# Fitting a minibinder to a bacterial CBS domain-containing protein

How can a binder cover greasy side chains while accommodating the charged groups right beside them? This site on a bacterial CBS domain-containing protein poses that problem: its helices mix leucine, valine and methionine with arginine, while neighbouring strands and loops expose polar backbone.

Target sequence: MYEFLDYQVADAMTYRPVTVGAGTPLAEVEALFERHDFNSLPVVSRDGILVGVVTKLDFLKAFAFTPHEMVPHYDEILGRPAESVMTRNPVTVRPDVTLTRLLQLMVDTRYRSFPVAIGALLIGIVARQDVVRALRRAAAGEGPKLRRTDPHGDCGRAAAAPGRAA

The starting binder has 69 residues, with two helices joined by a loop: SELARIEMELIYAVALAAELLVFDPDAEDYFDYVDYDPEEDEEDIAVVKKMMKIAAKILARLQREAAQQ

Predicted complex (target, then binder):
Amino acid sequence: MYEFLDYQVADAMTYRPVTVGAGTPLAEVEALFERHDFNSLPVVSRDGILVGVVTKLDFLKAFAFTPHEMVPHYDEILGRPAESVMTRNPVTVRPDVTLTRLLQLMVDTRYRSFPVAIGALLIGIVARQDVVRALRRAAAGEGPKLRRTDPHGDCGRAAAAPGRAA
Amino acid sequence: SELARIEMELIYAVALAAELLVFDPDAEDYFDYVDYDPEEDEEDIAVVKKMMKIAAKILARLQREAAQQ
């Protein structure tokens, strides 16, 4: 149980999350929301730089603010890029943040998930379910997993730096 | 003591997790990426409830020890 205090965001996050590009049409964003029970999607540039997030609310606002438009303009709205509706400058967390600190941030902001970034580079997403999974593992006496021994045999290296993710 | 401080940190972390599970249903603009499974949500609640019971036992012990000083 006390092992939970050693868990960091990198130990719990989903790496390689589903993302959209800044130029991704809203039709594709809609398809992703329909296929998954996502409430938001990270928006990245071609270089993997996090530039924003599109929430379901951001997406719906694109349709709610077209009061003079009926059916004919639906396809036009769905042709717009994700960046046209996205929330810019999202709150992110670093991979070396403790899960206790992440819980604090989740309670304070009322956000259930955060993009994980190093500088502006998106590397993952961490959500409340990931934190609860880490609690479950810690309750079973599991610490944050050292990465499994690589068949390459590099486990003989003595350079275990504190705070390094696997 | 050092052990008592670590135990309080754990109690605090569990309380934060429990607060997330009782979140405000009226907050509709959550940033929430996770692809939900309803059965998994029930499991998560059960885990946190078990952890709260353990935390309460630890807290009760710490309070008894403090009263002996």
């Amino acid at each position: 149980m006390y092992e939970f205090l050693d868990y960091q965001v990198a130990d719990a996050m989903t790496y390689r999350p589903v993302t959209v590009g800044a130029g991704t049409p809203l039709a594709e964003v809609e398809a992703l929301f329909e296929r998954h029970d996502f409430n938001s999607l990270p928006v990245v540039s071609r270089d993997g730089i996090l530039v924003g997030v599109v929430t379901k609310l951001d997406f719906l606002k694109a349709f709610a603010f077209t009061p003079h438009e009926m059916v004919p303009h639906y396809d036009e709205i769905l042709g717009r890029p994700a960046e046209s509706v996205m929330t810019r400058n999202p709150v992110t967390v670093r991979p070396d943040v403790t899960l206790t600190r992440l819980l604090q941030l989740m309670v304070d902001t009322r956000y259930r998930s955060f993009p994980v970034a190093i500088g502006a580079l998106l590397i993952g997403i961490v959500a409340r379910q990931d934190v609860v999974r880490a609690l479950r593992r810690a309750a079973a006496g599991e610490g944050p997993k050292l990465r499994r021994t690589d068949p390459h045999g590099d486990c003989g290296r003595a350079a275990a730096a504190p705070g390094r993710a696997a | 003591s050092e052990l008592a401080r670590i135990e309080m940190e754990l109690i605090y972390a569990v309380a934060l997790a429990a607060e997330l599970l009782v979140f405000d249903p009226d907050a509709e603009d959550y940033f929430d990426y996770v692809d939900y499974d309803p059965e998994e949500d029930e499991e998560d609640i059960a885990v946190v409830k078990k952890m709260m019971k353990i935390a309460a036992k630890i807290l009760a012990r710490l309070q008894r020890e403090a009263a002996q000083q």

All structures and outcomes here are computed, by predicting each complex and assessing its interface, rather than measured. Each design makes one edit to the template, the best design so far, and is compared with it.

## V48->L

V48, in the binder's second helix, rests against target V132. What does a leucine, one carbon larger, do here?

Predicted affinity is about the same, so the template keeps valine. L48 only grazes target L135, suggesting that the extra carbon adds no useful packing.

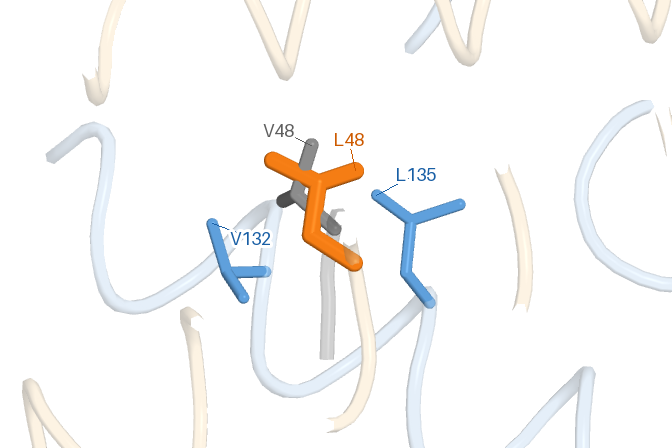
V48->L near target V132 and L135, with the old side chain gray, the new one orange and target residues blue. Only one of the repeated predictions is pictured each time, with dashes for its possible hydrogen bonds; the description keeps to bonds found in a majority of the models.

## E7->I

In the binder's first helix, E7 lies against target Y2 and hydrogen-bonds to it. How does nonpolar isoleucine compare?

Computed binding hardly moves, and E7 stays. I7 makes no lasting target contact, so the bond to Y2 appears dispensable.

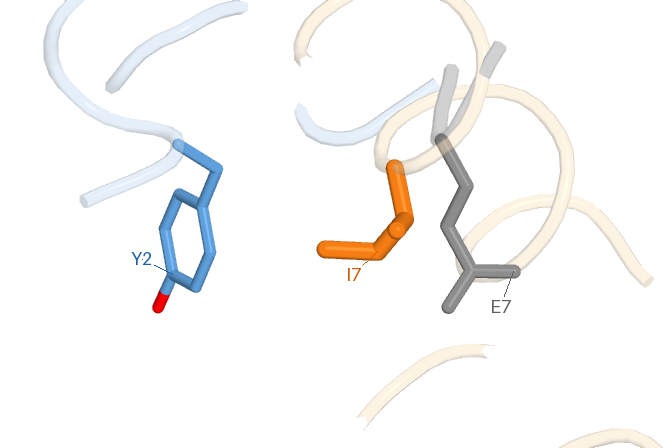
E7->I beside target Y2.

## D32->Y

Binder loop residue D32 forms a salt bridge with target R112 and hydrogen bonds, mostly through backbone, with N39, S40 and S113. What happens with tyrosine?

The modelled interaction is essentially unchanged, and the edit is set aside. Y32 merely brushes target N39 and S113. The contacts do not explain why losing that network costs so little.

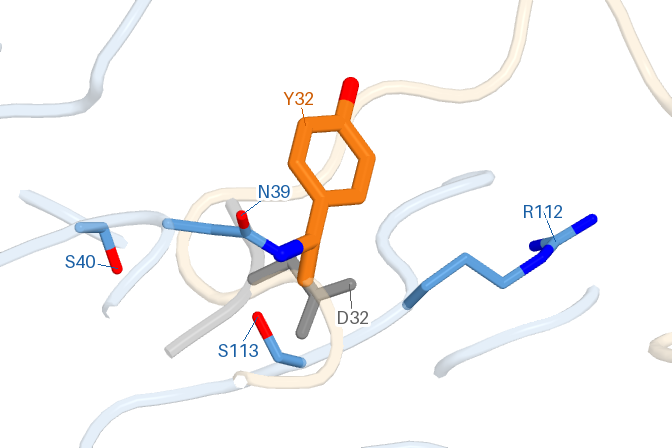
D32->Y among target N39, S40, R112 and S113.

## V47->F

V47, on the binder's second helix, touches target R136. Is an aromatic ring expected to help or hurt?

It is expected to help, and F47 enters the template. The ring reaches target L135 and A139 as well as R136, probably covering nonpolar surface that valine is too short to reach.

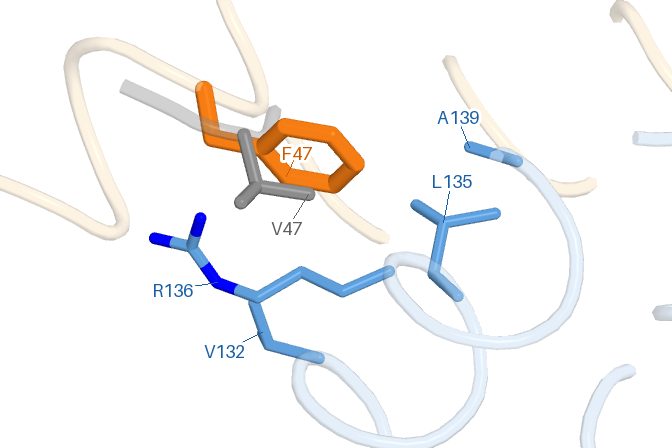
V47->F with target V132, L135, R136 and A139.

## F47->Y

Binder F47 now lies across target L135, R136 and A139. What follows from adding a hydroxyl to its ring?

Predicted affinity is far lower, so phenylalanine remains. Y47 keeps target L135 and R136 but loses A139. The hydroxyl may crowd the patch, or give up water without finding a hydrogen-bond partner.

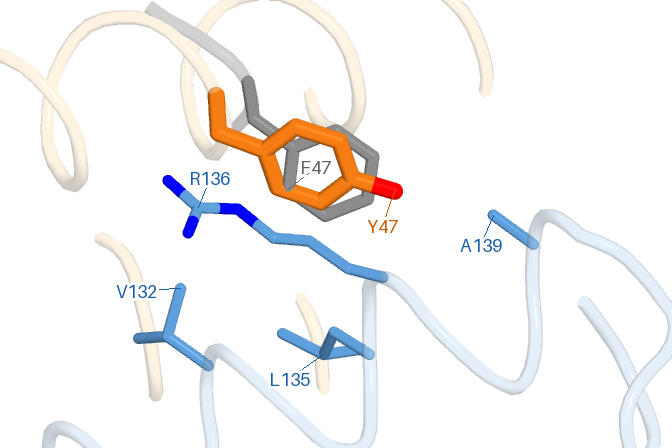
F47->Y with target V132, L135, R136 and A139.

## L20->Q

L20, in the binder's first helix, contacts target M106 and R128. Does a polar amide change matters?

There is no clear predicted gain or loss, and the template retains leucine. Q20 touches the same residues, perhaps because its methylene groups can stand in for leucine's carbons.

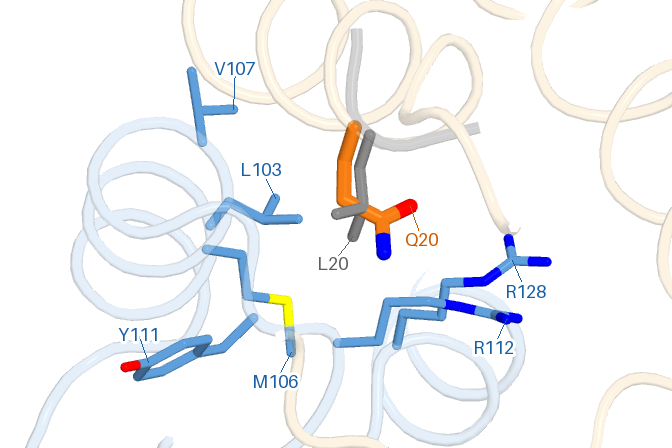
L20->Q amid target L103, M106, V107, Y111, R112 and R128.

## Y33->I

In the binder's loop, Y33 sits against target P17 and I125 and hydrogen-bonds to the V18 backbone, while its own backbone bonds to target S113. How does isoleucine fare?

Computed binding holds roughly level, and Y33 stays. I33 exchanges those contacts for packing against target S40, which suggests the loop has more than one workable arrangement.

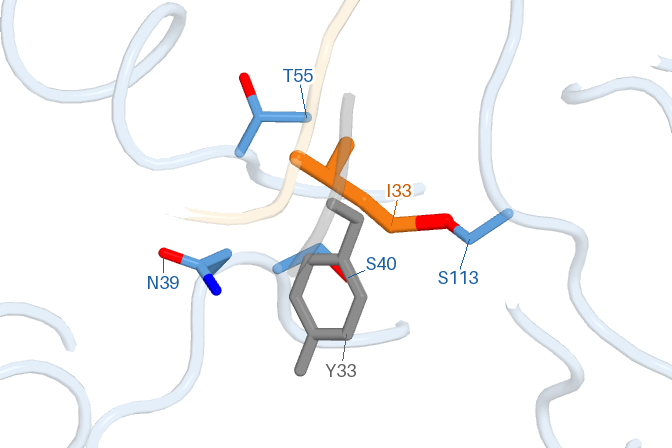
Y33->I near target N39, S40, T55 and S113, with the old binder laid onto the new pose.

## E9->K

E9, on the binder's first helix, leans on target L5. What does reversing its charge do?

Predicted affinity stays much as it is, and so E9 is kept. K9 also meets target L5, so this contact probably uses the carbon stem that both side chains have.

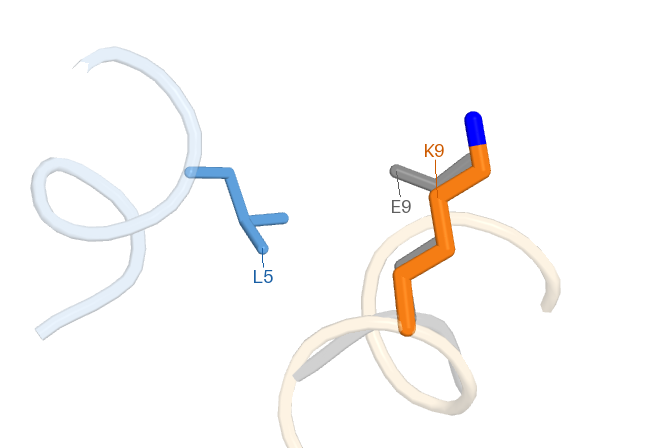
E9->K beside target L5.

## D41->F

D41, in the binder's second helix, makes a salt bridge with target R128. What comes of exchanging its carboxylate for a phenyl ring?

The predicted gain is large, and F41 joins the template. The ring itself only skims target R128. Elsewhere, binder L16 gains contact with target V107, the binder L20 backbone bonds to target R128, and binder L21 shifts from target R128 to V132. The benefit may therefore be indirect, arising from how the first helix settles.

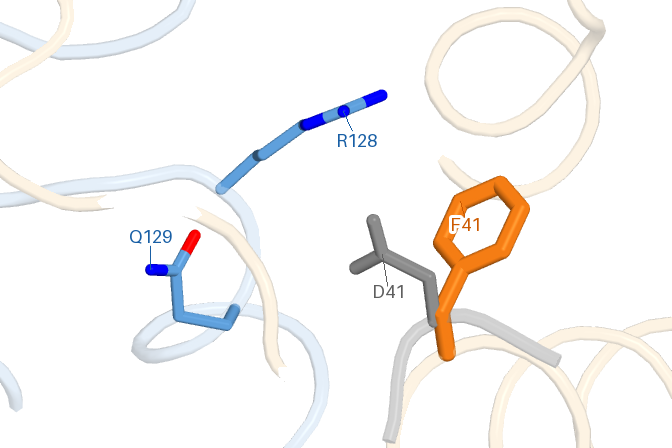
D41->F near target R128 and Q129.

## F47->Y alongside F41

With F41 in place, binder F47 still covers target L135, R136 and A139. How does tyrosine do in this setting?

The modelled interaction gets much weaker, and F47 is retained. This time Y47 holds target R136 and A139 but loses L135. In both templates tyrosine gives up a nonpolar contact, consistent with a hydroxyl that fits this patch poorly.

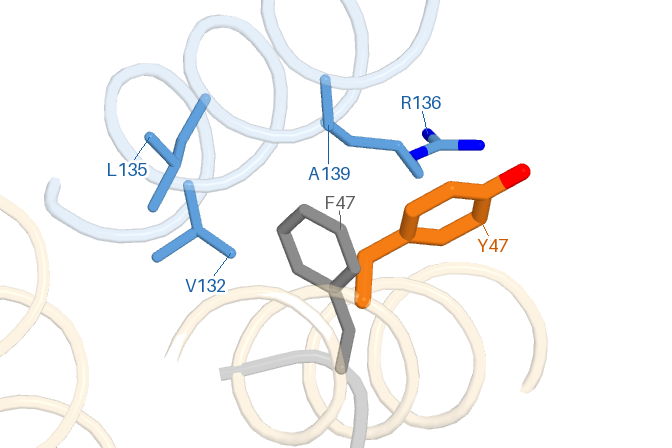
F47->Y shown with target V132, L135, R136 and A139.

## D32->L

Binder D32 now touches target R112, and its backbone hydrogen-bonds to target S40 and S113. What does leucine do at this loop position?

Computed binding goes down sharply, leaving aspartate in the template. The variant cannot be placed reliably on the target, so its contacts are unknown. A wholly nonpolar side chain may unsettle the loop; bulk alone seems unlikely, since the starting design tolerates tyrosine.

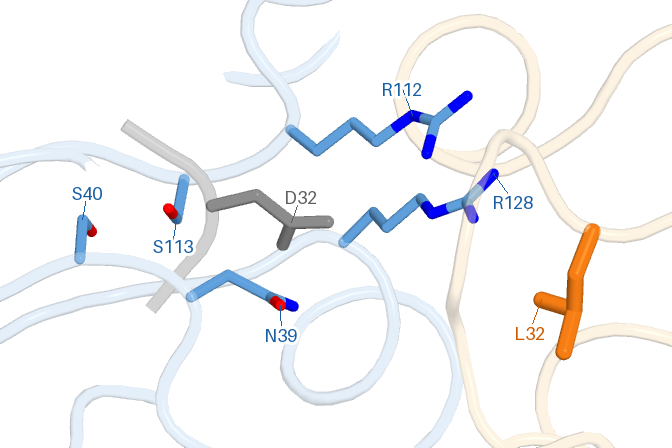
D32->L near target N39, S40, R112, S113 and R128, with the variant laid onto the earlier design's pose.

## L21->Y

L21, late in the binder's first helix, touches target V132. How does tyrosine compare here?

Predicted affinity is higher, and Y21 is carried forward. It lies against target R128 and V132 and hydrogen-bonds to the R128 backbone. Tyrosine probably suits this spot because its ring finds a surface and its hydroxyl finds a partner.

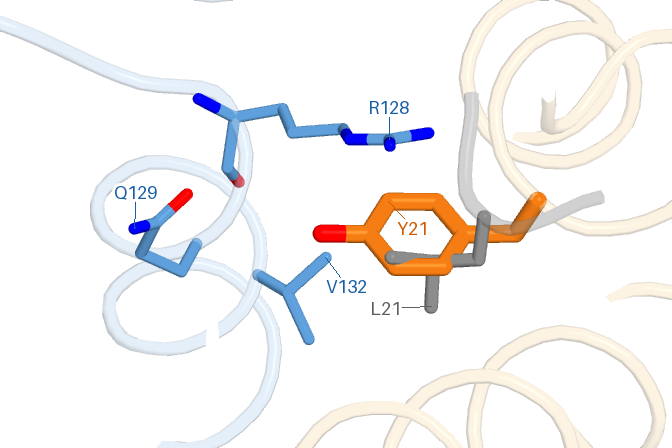
L21->Y with target R128, Q129 and V132.

## Y36->S

Binder loop residue Y36 rests on target R128 and Q129. What if serine keeps a hydroxyl here without the ring?

The edit is expected to hurt, so Y36 stays. S36 scarcely reaches target Q129 and leaves R128 behind, suggesting that the ring's coverage of these long side chains matters.

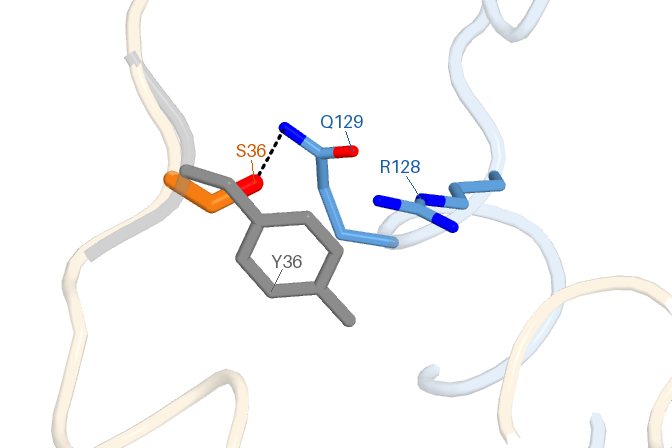
Y36->S beside target R128 and Q129.

## D32->S

In the current template, binder D32 hydrogen-bonds to target S40 through its backbone. What is the effect of a small, uncharged polar side chain?

The modelled interaction is about as strong as before, and the template is unchanged. S32 preserves the same backbone bonds, so the negative charge appears unnecessary.

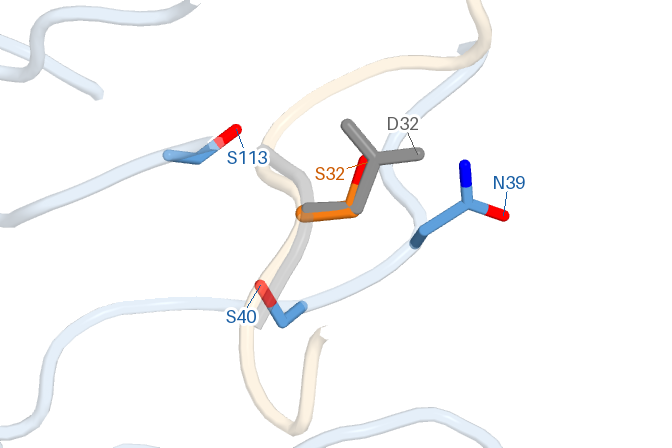
D32->S near target N39, S40 and S113.

## E2->D

E2, at the start of the binder's first helix, has no persistent target contact. Does shortening it by one carbon matter?

Computed binding shows no real change, and E2 remains. D2 likewise finds no steady partner, which probably explains the result.

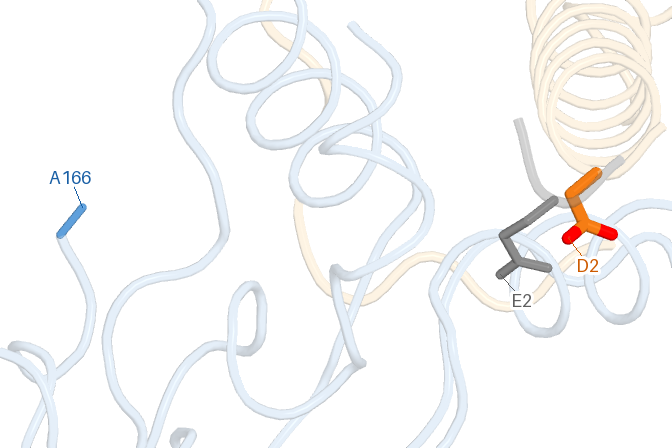
E2->D with target A166.

## D29->G

D29, in the binder's loop, lies against target R112. What happens when glycine removes the side chain?

Predicted affinity is similar, and the template keeps D29. G29 makes only glancing contact with target R110, so the aspartate's packing seems to contribute little.

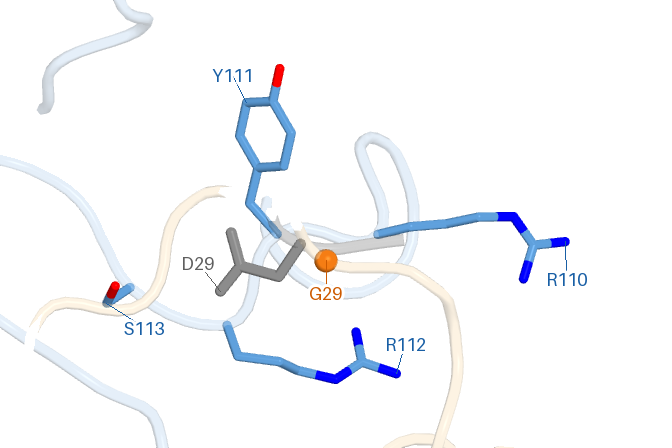
D29->G near target R110, Y111, R112 and S113.

## M51->Y

M51, on the binder's second helix, nestles against target M1 and L135. How does an aromatic side chain fare in its place?

The result is a large predicted loss, and methionine stays. Y51 keeps target M1 but trades L135 for A139, while binder Y21, D24 and P25 lose hydrogen bonds to the target. The rigid ring may shift the binder where flexible methionine adapts.

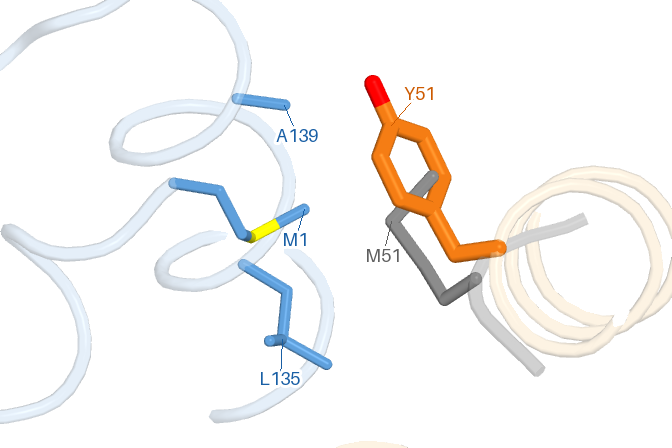
M51->Y with target M1, L135 and A139.

## The resulting design

The best design of the series carries L21->Y + D41->F + V47->F. Its predicted affinity is far higher than the starting design's, and its interface is modelled with confidence.

Final sequence: SELARIEMELIYAVALAAELYVFDPDAEDYFDYVDYDPEEFEEDIAFVKKMMKIAAKILARLQREAAQQ

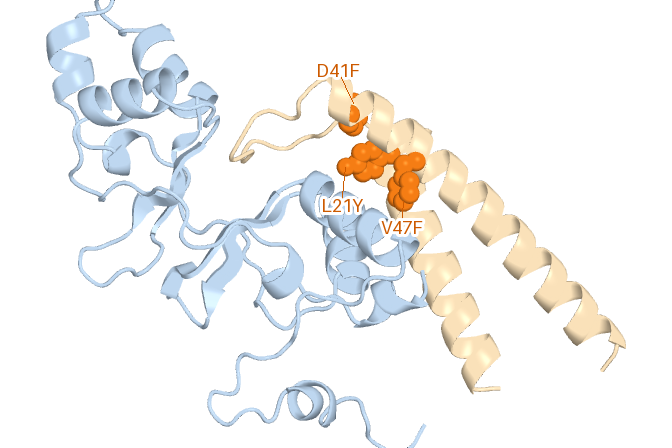
The whole final complex, with the target pale blue, the binder pale orange and side chains that differ from the start as orange spheres.

## What this target wants from a binder

The predictions favor covering the target helix that runs through R128, Q129, V132, L135, R136 and A139. At its arginine-bearing R128 end, they favor aromatic binder residues: tyrosine at 21 for packing and a bond to the target backbone, tyrosine over serine at 36, and phenylalanine over aspartate at 41, even at the cost of a salt bridge. Around target L135, they favor nonpolar side chains, with phenylalanine at binder position 47 and flexible methionine at 51.

Binder L10, A13 and L16 add contacts around target Y2, F4 and L103, although their importance is untested. Binder positions 2, 7, 9, 20, 29, 33 and 48 each tolerate the one alternative tried. Position 32 bonds through its backbone in the final design, where aspartate and serine do about equally well.

The predictions argue against tyrosine at binder positions 47 and 51, leucine at 32, and removing the ring at 36.